# Reading a nanobody interface through its substitutions

The target is a YCII-related domain-containing protein from Cellulomonas: MSTTTTWTVLLYGDEASWKALDGPALEALDASHRTFVARCAADGHEILASEQLEYAATARVVRRSAGRPAAPTDGPFAETAEQLGGFYLVRTADGVALAQLVAEVLTEDADIRPSVDHSA

The starting binder is a 123-residue nanobody: QVQLVESGGGLVQAGGSLRLSCAASGANAGFAAMTWFRQAPGKEREFVAAVKRFGGSTTYLPSVKGRFTISRDNAKNTVYLQMSSLKPEDTAVYYCGGRGFMGYNDEDRYRYWGQGTQVTVSS

Structure prediction before any mutation:
Amino acid sequence: MSTTTTWTVLLYGDEASWKALDGPALEALDASHRTFVARCAADGHEILASEQLEYAATARVVRRSAGRPAAPTDGPFAETAEQLGGFYLVRTADGVALAQLVAEVLTEDADIRPSVDHSA
Amino acid sequence: QVQLVESGGGLVQAGGSLRLSCAASGANAGFAAMTWFRQAPGKEREFVAAVKRFGGSTTYLPSVKGRFTISRDNAKNTVYLQMSSLKPEDTAVYYCGGRGFMGYNDEDRYRYWGQGTQVTVSS
């Protein structure tokens, strides 16, 4: 595969578990991400962007409801324990290898999908 | 163990320029953002400028915007603060901080700090 494609790595986790991490555990979590970034560089996965999101309770949520105004409300959007915590945007020729690296190095659950190619 | 080391501070006349450096050593250069803060005598620590590792986004304290430029050299794991048109009110100890990728929502978002470098701007 010589053609690169952009992939989005969406990271999920349990916010209560994240809030409970102590100093050494927080350091270990951060170290796993530093390792991921270093491995991406070594393996030819180009990270284009990344963000850590604030906890879901800080979100503004917009829903559509028949006959109702679409006024924003407070988060979380999802009514589950797992919440979106952050993402990486990655350009790579090998998205399967990228997913394997995420599994090897990171501890979050991940949804890893290629971006739609809009080139004409 | 990750270590941040600032350099480039000194004494300069008002209107002058300095370039501060912050080098990360001893660990992977994976910080999500690197940030300059400053603390003048008798004042609280103040955000100055930040640059994200990916995407190139920069953010500045309004009072330094247009005078200071933050940049990064990922190959050297180093962040720079180019300061120009310096004013006496820019006198402070300047600190470099590193922000993790997925550290969670607490007051210690910057888990790694340098020792600081003194900038003194004479009138």

The site spans a helical surface bearing target Trp18, Leu26, Asp30, His33, Arg34 and Val37, a strand running from Ile47 to Leu53, and a loop with Glu54 and Tyr55. The nanobody approaches it with all three binding loops, CDR1 to CDR3. Numbering is sequential along each chain.

Nothing here is measured: structures and binding effects alike are computational predictions. Each mutant is built on the running best, initially the starting binder, and compared with it. Substitutions are always in the binder.

## Mutant 1

Problem: Arg53Tyr/Phe101Thr changes CDR2 Arg53, which grazes target Val37, and CDR3 Phe101, which rests on target His33 and Val37 and hydrogen-bonds to Asp30 through its backbone. True or false: this mutant is predicted to bind less tightly than the running best.

Solution: True, and it settles into no reliable pose. Threonine may be too small to cover the helix as phenylalanine does, though either substitution could be responsible.

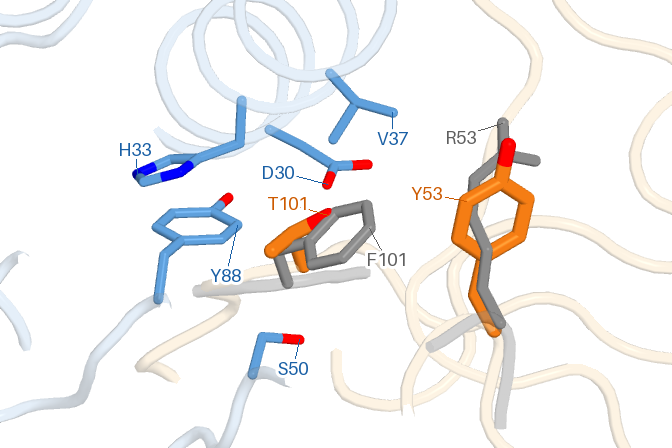
Arg53Tyr/Phe101Thr near target Asp30, His33 and Val37, with old side chains gray, new ones orange and target residues blue. Dashes in these pictures mark polar contacts in a single prediction; the discussion ignores those that don't recur across predictions.

## Mutant 2

Problem: Arg53Trp replaces the same arginine at the edge of target Val37. Would it be expected to raise or lower binding?

Solution: Raise it, most likely, and this becomes the running best. Trp53 makes no lasting target contact, so any benefit is probably indirect. Binder Val2, Ala27 and Phe101 gain contacts with target Arg34, while Phe101 loses its bond to Asp30.

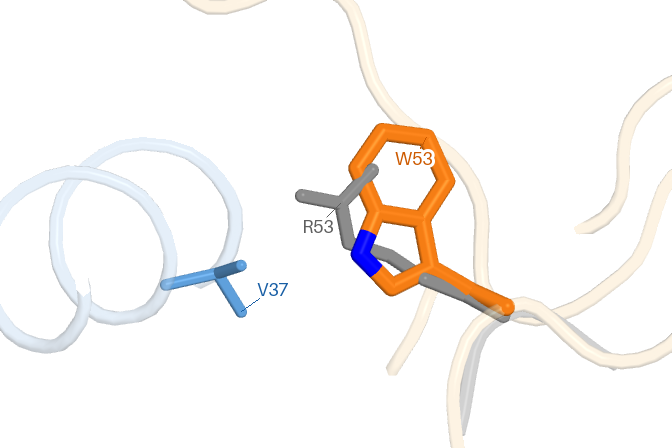
Arg53Trp with target Val37.

## Mutant 3

Problem: Tyr104Arg replaces a CDR3 ring that touches target Trp18, Leu29, Gln52 and Gly85 and hydrogen-bonds with Tyr55 and Glu108. Does it weaken or strengthen the predicted association?

Solution: It does neither, so Tyr104 stays. Arg104 lies against target Trp18, Lys19 and Leu26 and bonds to the Leu21 backbone, while binder Asn105 picks up target Gln52 and Leu53. The new contacts seem to offset the old.

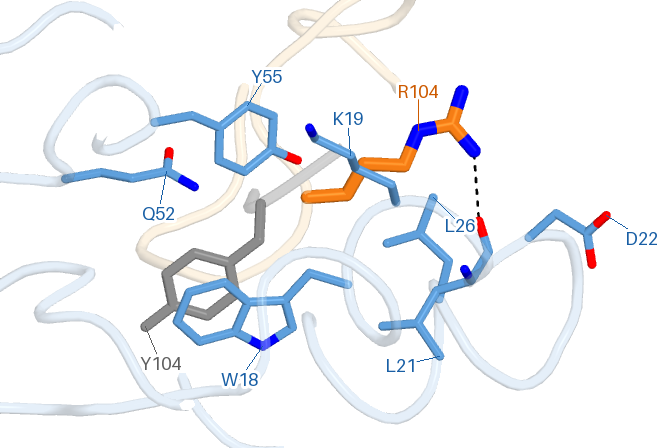
Tyr104Arg among target Trp18, Lys19, Leu21, Leu26 and Tyr55.

## Mutant 4

Problem: Asn28Arg/Tyr104Leu/Arg109His alters that tyrosine, CDR1 Asn28 against target Arg34 and Ala38, and CDR3 Arg109, which forms a salt bridge with target Glu54. Could you tell me whether this tends to improve or spoil modelled binding?

Solution: It tends to spoil it badly, leaving no dependable pose. Arg28 would bring positive charge near target Arg34, leucine lacks tyrosine's hydroxyl, and mostly neutral histidine is a poor salt-bridge partner. Any of these could contribute.

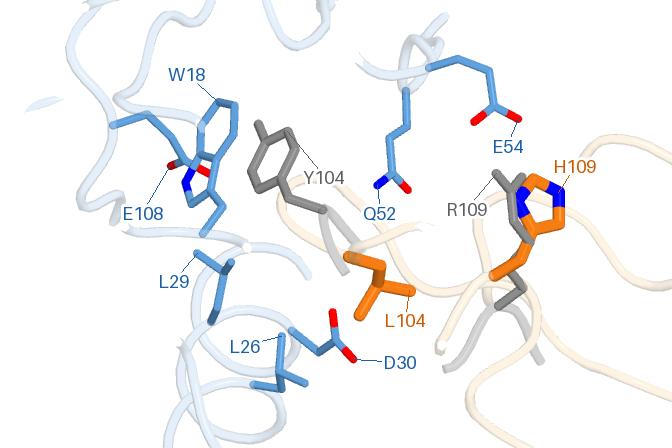
Tyr104Leu and Arg109His with target Trp18, Leu29, Glu54 and Glu108.

## Mutant 5

Problem: Tyr104Arg/Tyr112Trp pairs the arginine from mutant 3 with a change to CDR3 Tyr112, which hydrogen-bonds to target Glu27 and Asp30. Should I expect a boost in binding?

Solution: Yes, a boost is likely, and both substitutions join the running best. Arg104 bonds to the backbone of target Lys19 and Leu21, and Trp112 leans on Asp30. Binder Lys52 and Phe101 reach target Ser50, and binder Met102 reaches target Trp18. Since Tyr104Arg alone looks neutral, Trp112 appears to make the difference, at least alongside Arg104.

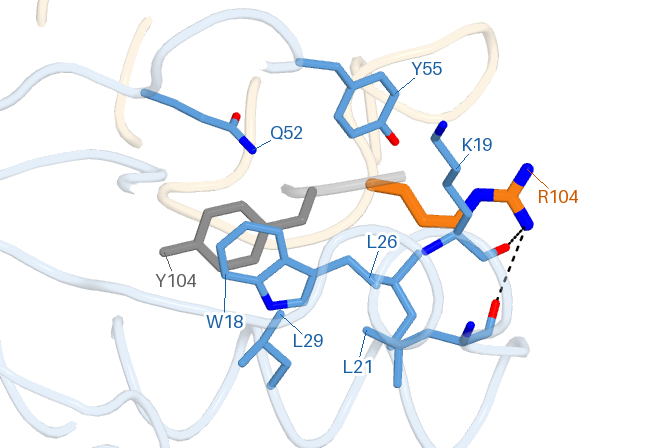
Tyr104Arg beside target Trp18, Lys19, Leu21 and Leu26.

## Mutant 6

Problem: Phe54His/Asn105Asp changes CDR2 Phe54, seated on target Val37, Ile47 and Ala49, and CDR3 Asn105, which touches target Gln52 and hydrogen-bonds with Leu53, Glu54 and Tyr55. State whether this is favourable or unfavourable for predicted binding.

Solution: Strongly unfavourable. His54 keeps the same neighbours, though it is more polar. Asp105 loses the bonds to target Leu53 and Glu54 and puts a negative charge beside that glutamate. Repulsion is a plausible cause, but histidine may share the blame.

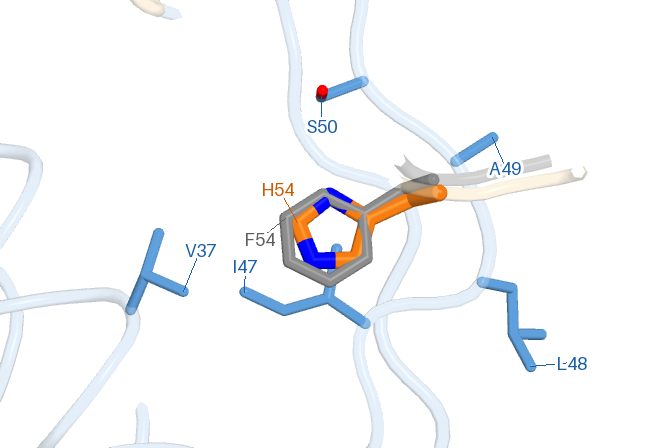
Phe54His against target Val37, Ile47 and Ala49.

## Mutant 7

Problem: Asn28Asp/Trp112Tyr changes the asparagine on target Arg34 and Ala38 and the tryptophan on target Asp30. True or false: the mutant is predicted to bind less tightly than the running best.

Solution: True. Asp28 keeps a backbone bond to target Arg34 but leaves Ala38. Tyr112 hydrogen-bonds to target Glu27, Asp30 and Arg34, yet binder Phe101 and Met102 lose some packing. Extra hydrogen bonds on an exposed surface may gain little, since water offers them too.

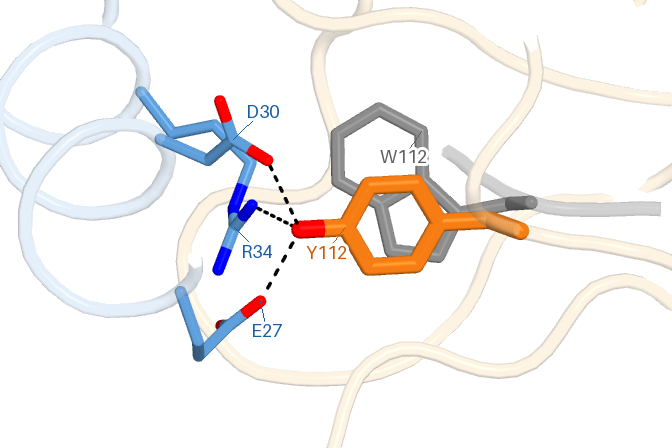
Trp112Tyr with target Glu27, Asp30 and Arg34.

## Mutant 8

Problem: Gly103Leu/Asn105Lys/Arg111Val changes three CDR3 residues. Gly103 bonds through its backbone to target Gln52, Asn105 holds the stretch from Gln52 to Tyr55, and Arg111 touches target Leu26 and pairs with Asp30. Would this be expected to raise or lower binding?

Solution: Lower it sharply, most likely, and no convincing pose emerges. Leucine may crowd the backbone bond, lysine cannot copy asparagine's compact bonding pattern, and valine cannot form a salt bridge. Their effects cannot be separated here.

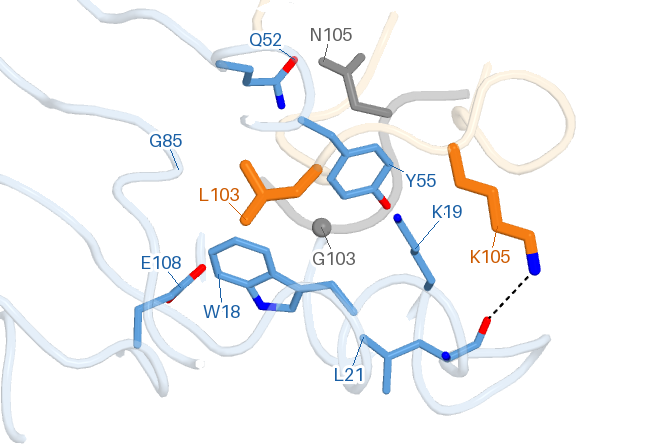
Gly103Leu and Asn105Lys near target Trp18, Gln52 and Tyr55.

## Mutant 9

Problem: Phe54Val/Arg104Gly replaces the ring on target Val37, Ile47 and Ala49, and the arginine that reaches target Lys19, Leu21 and Leu26. Does it weaken or strengthen the modelled association?

Solution: It weakens it greatly, and the binder's placement becomes uncertain. Both substitutions shorten side chains, probably removing support from two separate parts of the site.

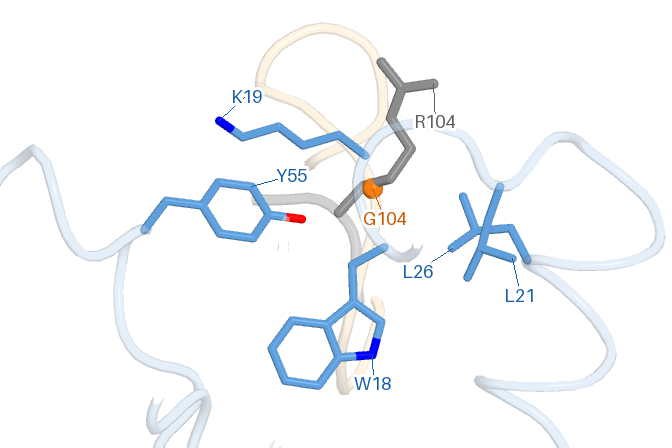
Arg104Gly with target Lys19, Leu21 and Leu26.

## Mutant 10

Problem: Asn28Lys/Gly55Val/Gly100Arg changes the asparagine on target Arg34 and two glycines. CDR2 Gly55 pairs backbone to backbone with target Leu48, and CDR3 Gly100 brushes target Asp30 and Gln52. Could you tell me whether this tends to improve or spoil predicted binding?

Solution: It tends to spoil it severely. Arg100 gains a salt bridge to target Asp30, but Lys28 holds no steady contact and Val55 touches Ala49 instead of bonding to Leu48. Binder Phe54 also leaves target Ala49. The new charge pair apparently cannot repay these losses.

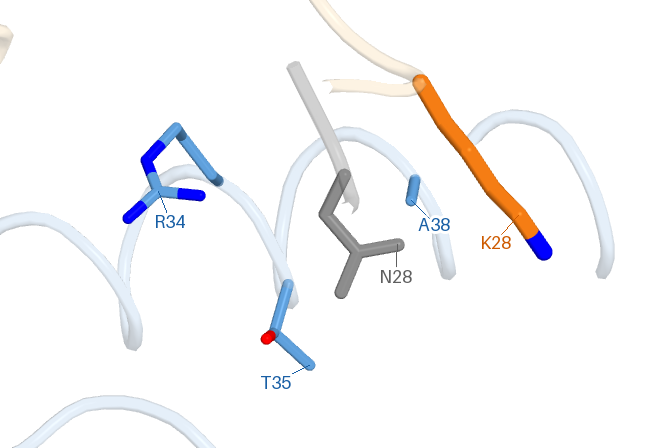
Asn28Lys near target Arg34, Thr35 and Ala38.

## Mutant 11

Problem: Asn28Asp/Lys52Asn/Arg104Tyr changes Asn28 on target Arg34, Arg104 by target Lys19 and Leu21, and CDR2 Lys52, which bonds to the target Ser50 backbone and pairs with Glu51. Should I expect a boost in binding?

Solution: No, expect a steep decline, with no trustworthy pose. Tyr104 works in earlier designs, so it is hardly forbidden. Without a pose, the cause remains unclear.

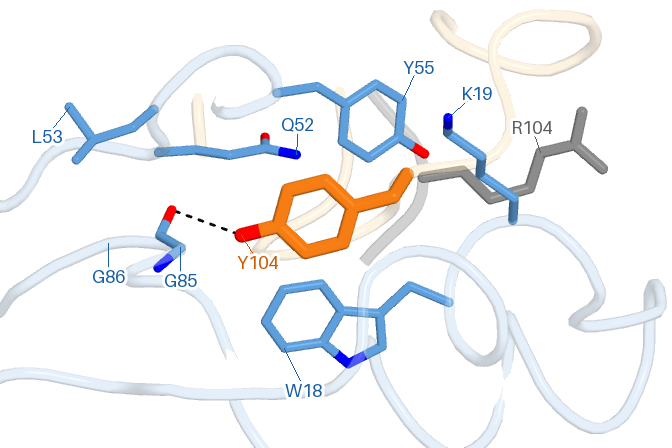
Arg104Tyr among target Trp18, Lys19, Gln52 and Tyr55.

## Mutant 12

Problem: Met102Lys replaces a CDR3 side chain nestled among target Leu11, Trp18, His33, Gly85, Gly86 and Glu108. State whether it is favourable or unfavourable for predicted binding.

Solution: Unfavourable. Lys102 forms a salt bridge with target Glu108 and touches Leu29 and His33, but gives up Leu11, Trp18 and both glycines. This lone substitution suggests that filling the largely nonpolar pocket matters more than pairing with its acid.

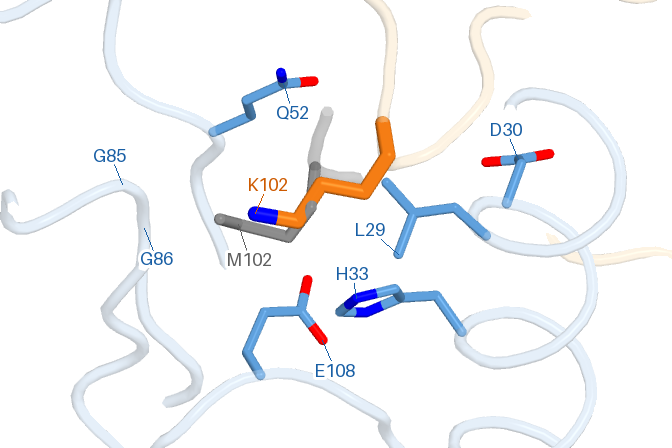
Met102Lys with target Leu29, His33, Gly85, Gly86 and Glu108.

## Mutant 13

Problem: Asn28Ile/Asp106Ser/Arg111Tyr changes Asn28 on target Arg34 and Ala38, CDR3 Asp106 at the fringe of target Tyr55, and Arg111 on target Leu26 and Asp30. True or false: the mutant is predicted to bind less tightly than the running best.

Solution: True, by a wide margin. Neither Ile28 nor Ser106 keeps a stable contact, and Tyr111 retains only target Leu26. Losing both the Asp30 salt bridge and Asn28's hold on the helix is a likely explanation.

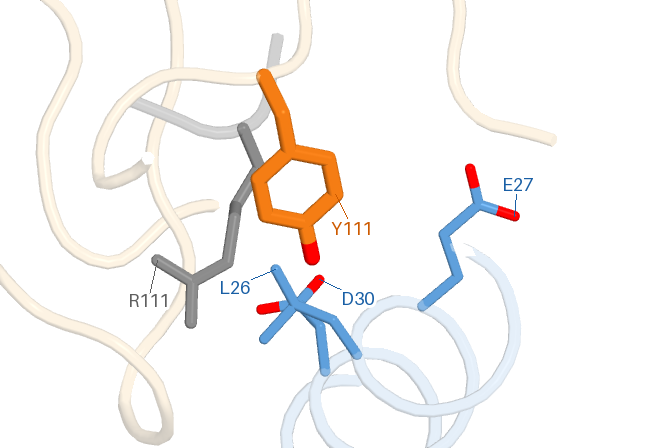
Arg111Tyr beside target Leu26, Glu27 and Asp30.

## Mutant 14

Problem: Gly30Gln/Arg109Lys/Arg111His changes CDR1 Gly30, which skims target Arg34, and the arginines paired with target Glu54 and Asp30. Would it be expected to raise or lower binding?

Solution: Lower it markedly, most likely, with no well-defined pose. Lysine keeps the charge but lacks arginine's broad bonding tip, while histidine is shorter and usually uncharged. Both salt bridges may suffer, and Gln30 could also contribute.

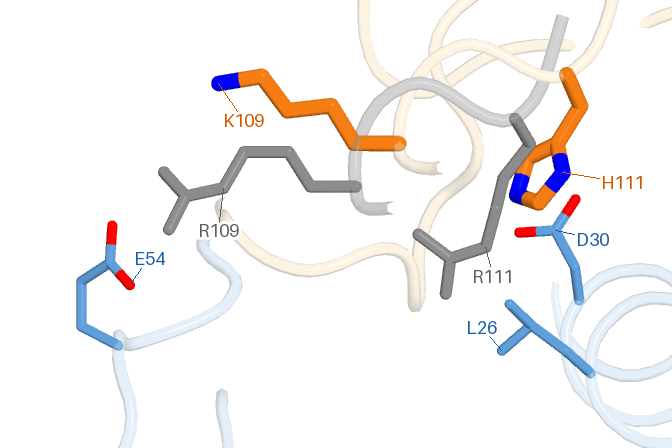
Arg109Lys and Arg111His with target Leu26, Asp30 and Glu54.

## Mutant 15

Problem: Phe54Met exchanges the ring on target Val37, Ile47 and Ala49 for a flexible nonpolar chain. Does it weaken or strengthen the predicted association?

Solution: It weakens it greatly. Met54 touches target Val37 and Ile47 but misses Ala49, and binder Gly55 loses its backbone bond to target Leu48. Phenylalanine's rigid, nonpolar ring probably both covers the patch and positions the loop.

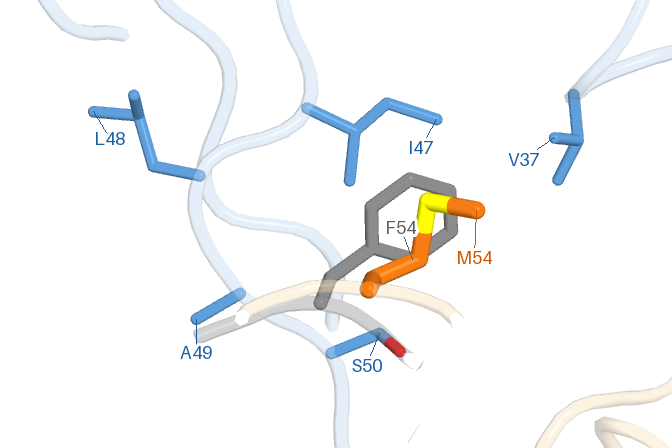
Phe54Met against target Val37, Ile47, Leu48 and Ala49.

## Mutant 16

Problem: Gly30Pro/Phe31Pro/Lys52Asn changes Gly30 near target Arg34, CDR1 Phe31, which has no regular target partner, and Lys52 on target Ser50 and Glu51. Could you tell me whether this tends to improve or spoil modelled binding?

Solution: It tends to improve it, and all three enter the running best. Asn52 hydrogen-bonds to target Glu51. Neither proline contacts the target steadily, but binder Ala29 now rests on target Arg34 and Val37. The prolines may stiffen CDR1 in a useful shape, though no substitution is isolated, and Asn52 also appears in the poorly faring mutant 11.

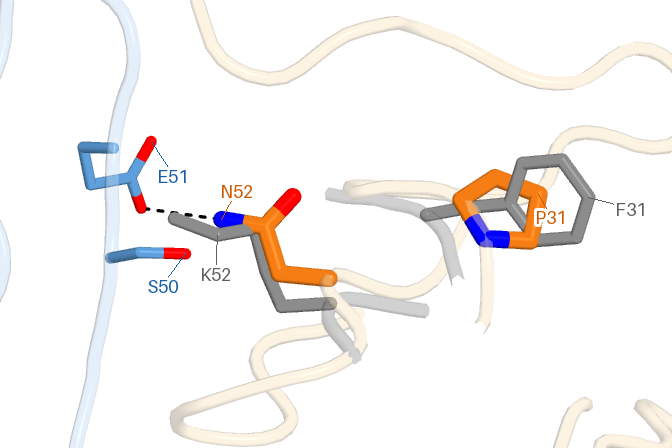
Lys52Asn and Phe31Pro, with target Ser50 and Glu51.

## Mutant 17

Problem: Phe101Ile/Met102Phe changes the ring on target His33, Val37, Ser50 and Tyr88, and the methionine in the pocket by target Leu11 and Trp18. Should I expect a boost in binding?

Solution: No, expect a large decline. Phe102 still occupies the pocket, but Ile101 shifts toward target Asp30 and Arg34, abandoning Val37, Ser50 and Tyr88. Binder Gly55 loses its bond to target Leu48. Less reach at 101 or more bulk at 102 may displace the binder.

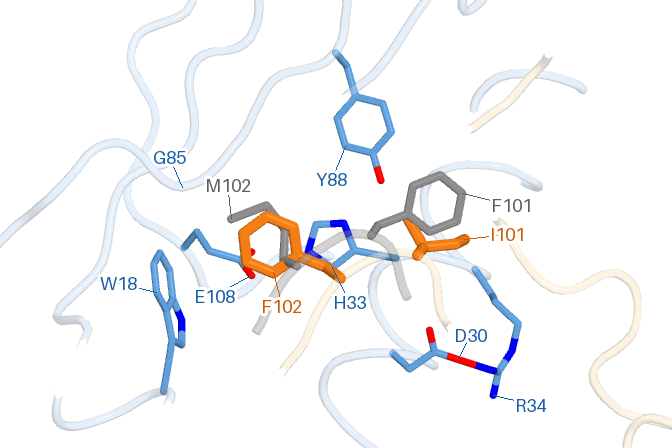
Phe101Ile/Met102Phe among target Trp18, His33, Arg34 and Tyr88.

## What this target wants

The overall best is mutant 16: QVQLVESGGGLVQAGGSLRLSCAASGANAPPAAMTWFRQAPGKEREFVAAVNWFGGSTTYLPSVKGRFTISRDNAKNTVYLQMSSLKPEDTAVYYCGGRGFMGRNDEDRYRWWGQGTQVTVSS

It carries Gly30Pro/Phe31Pro/Lys52Asn/Arg53Trp/Tyr104Arg/Tyr112Trp and is predicted to bind far better than the start, with moderate confidence in its interface.

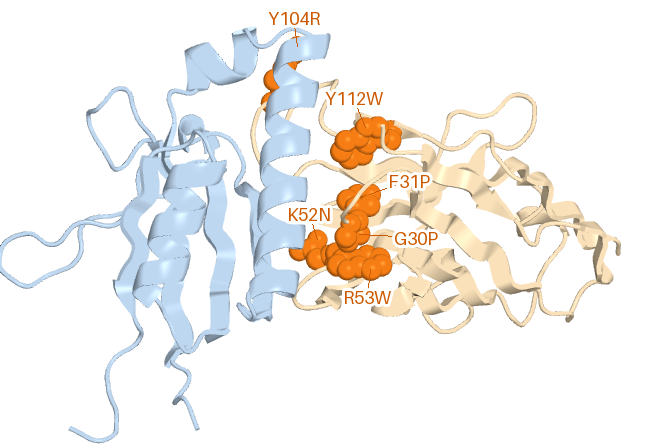
The final complex, with the target pale blue, the binder pale orange and side chains that differ from the start as orange spheres.

The predictions favour a nonpolar core: binder Phe54 on target Val37, Ile47 and Ala49, Met102 in the Leu11 and Trp18 pocket, and Phe101 across His33 and Val37. Single substitutions support the first two, while the evidence for Phe101 comes from combinations.

Around that core, they favour keeping binder Gly55 and Gly103 for backbone bonds to the target strand, neutral asparagines at 28 and 105, and arginines at 109 and 111 facing target Glu54 and Asp30, although these too are tested only in groups. Position 104 accepts tyrosine or arginine, and arginine does well with Trp112. Trp53, and the two CDR1 prolines together with Asn52, seem to help largely indirectly.

The models argue against charge in the Met102 pocket, smaller replacements for either phenylalanine, an acid beside target Glu54, and new polar contacts bought at the cost of core packing.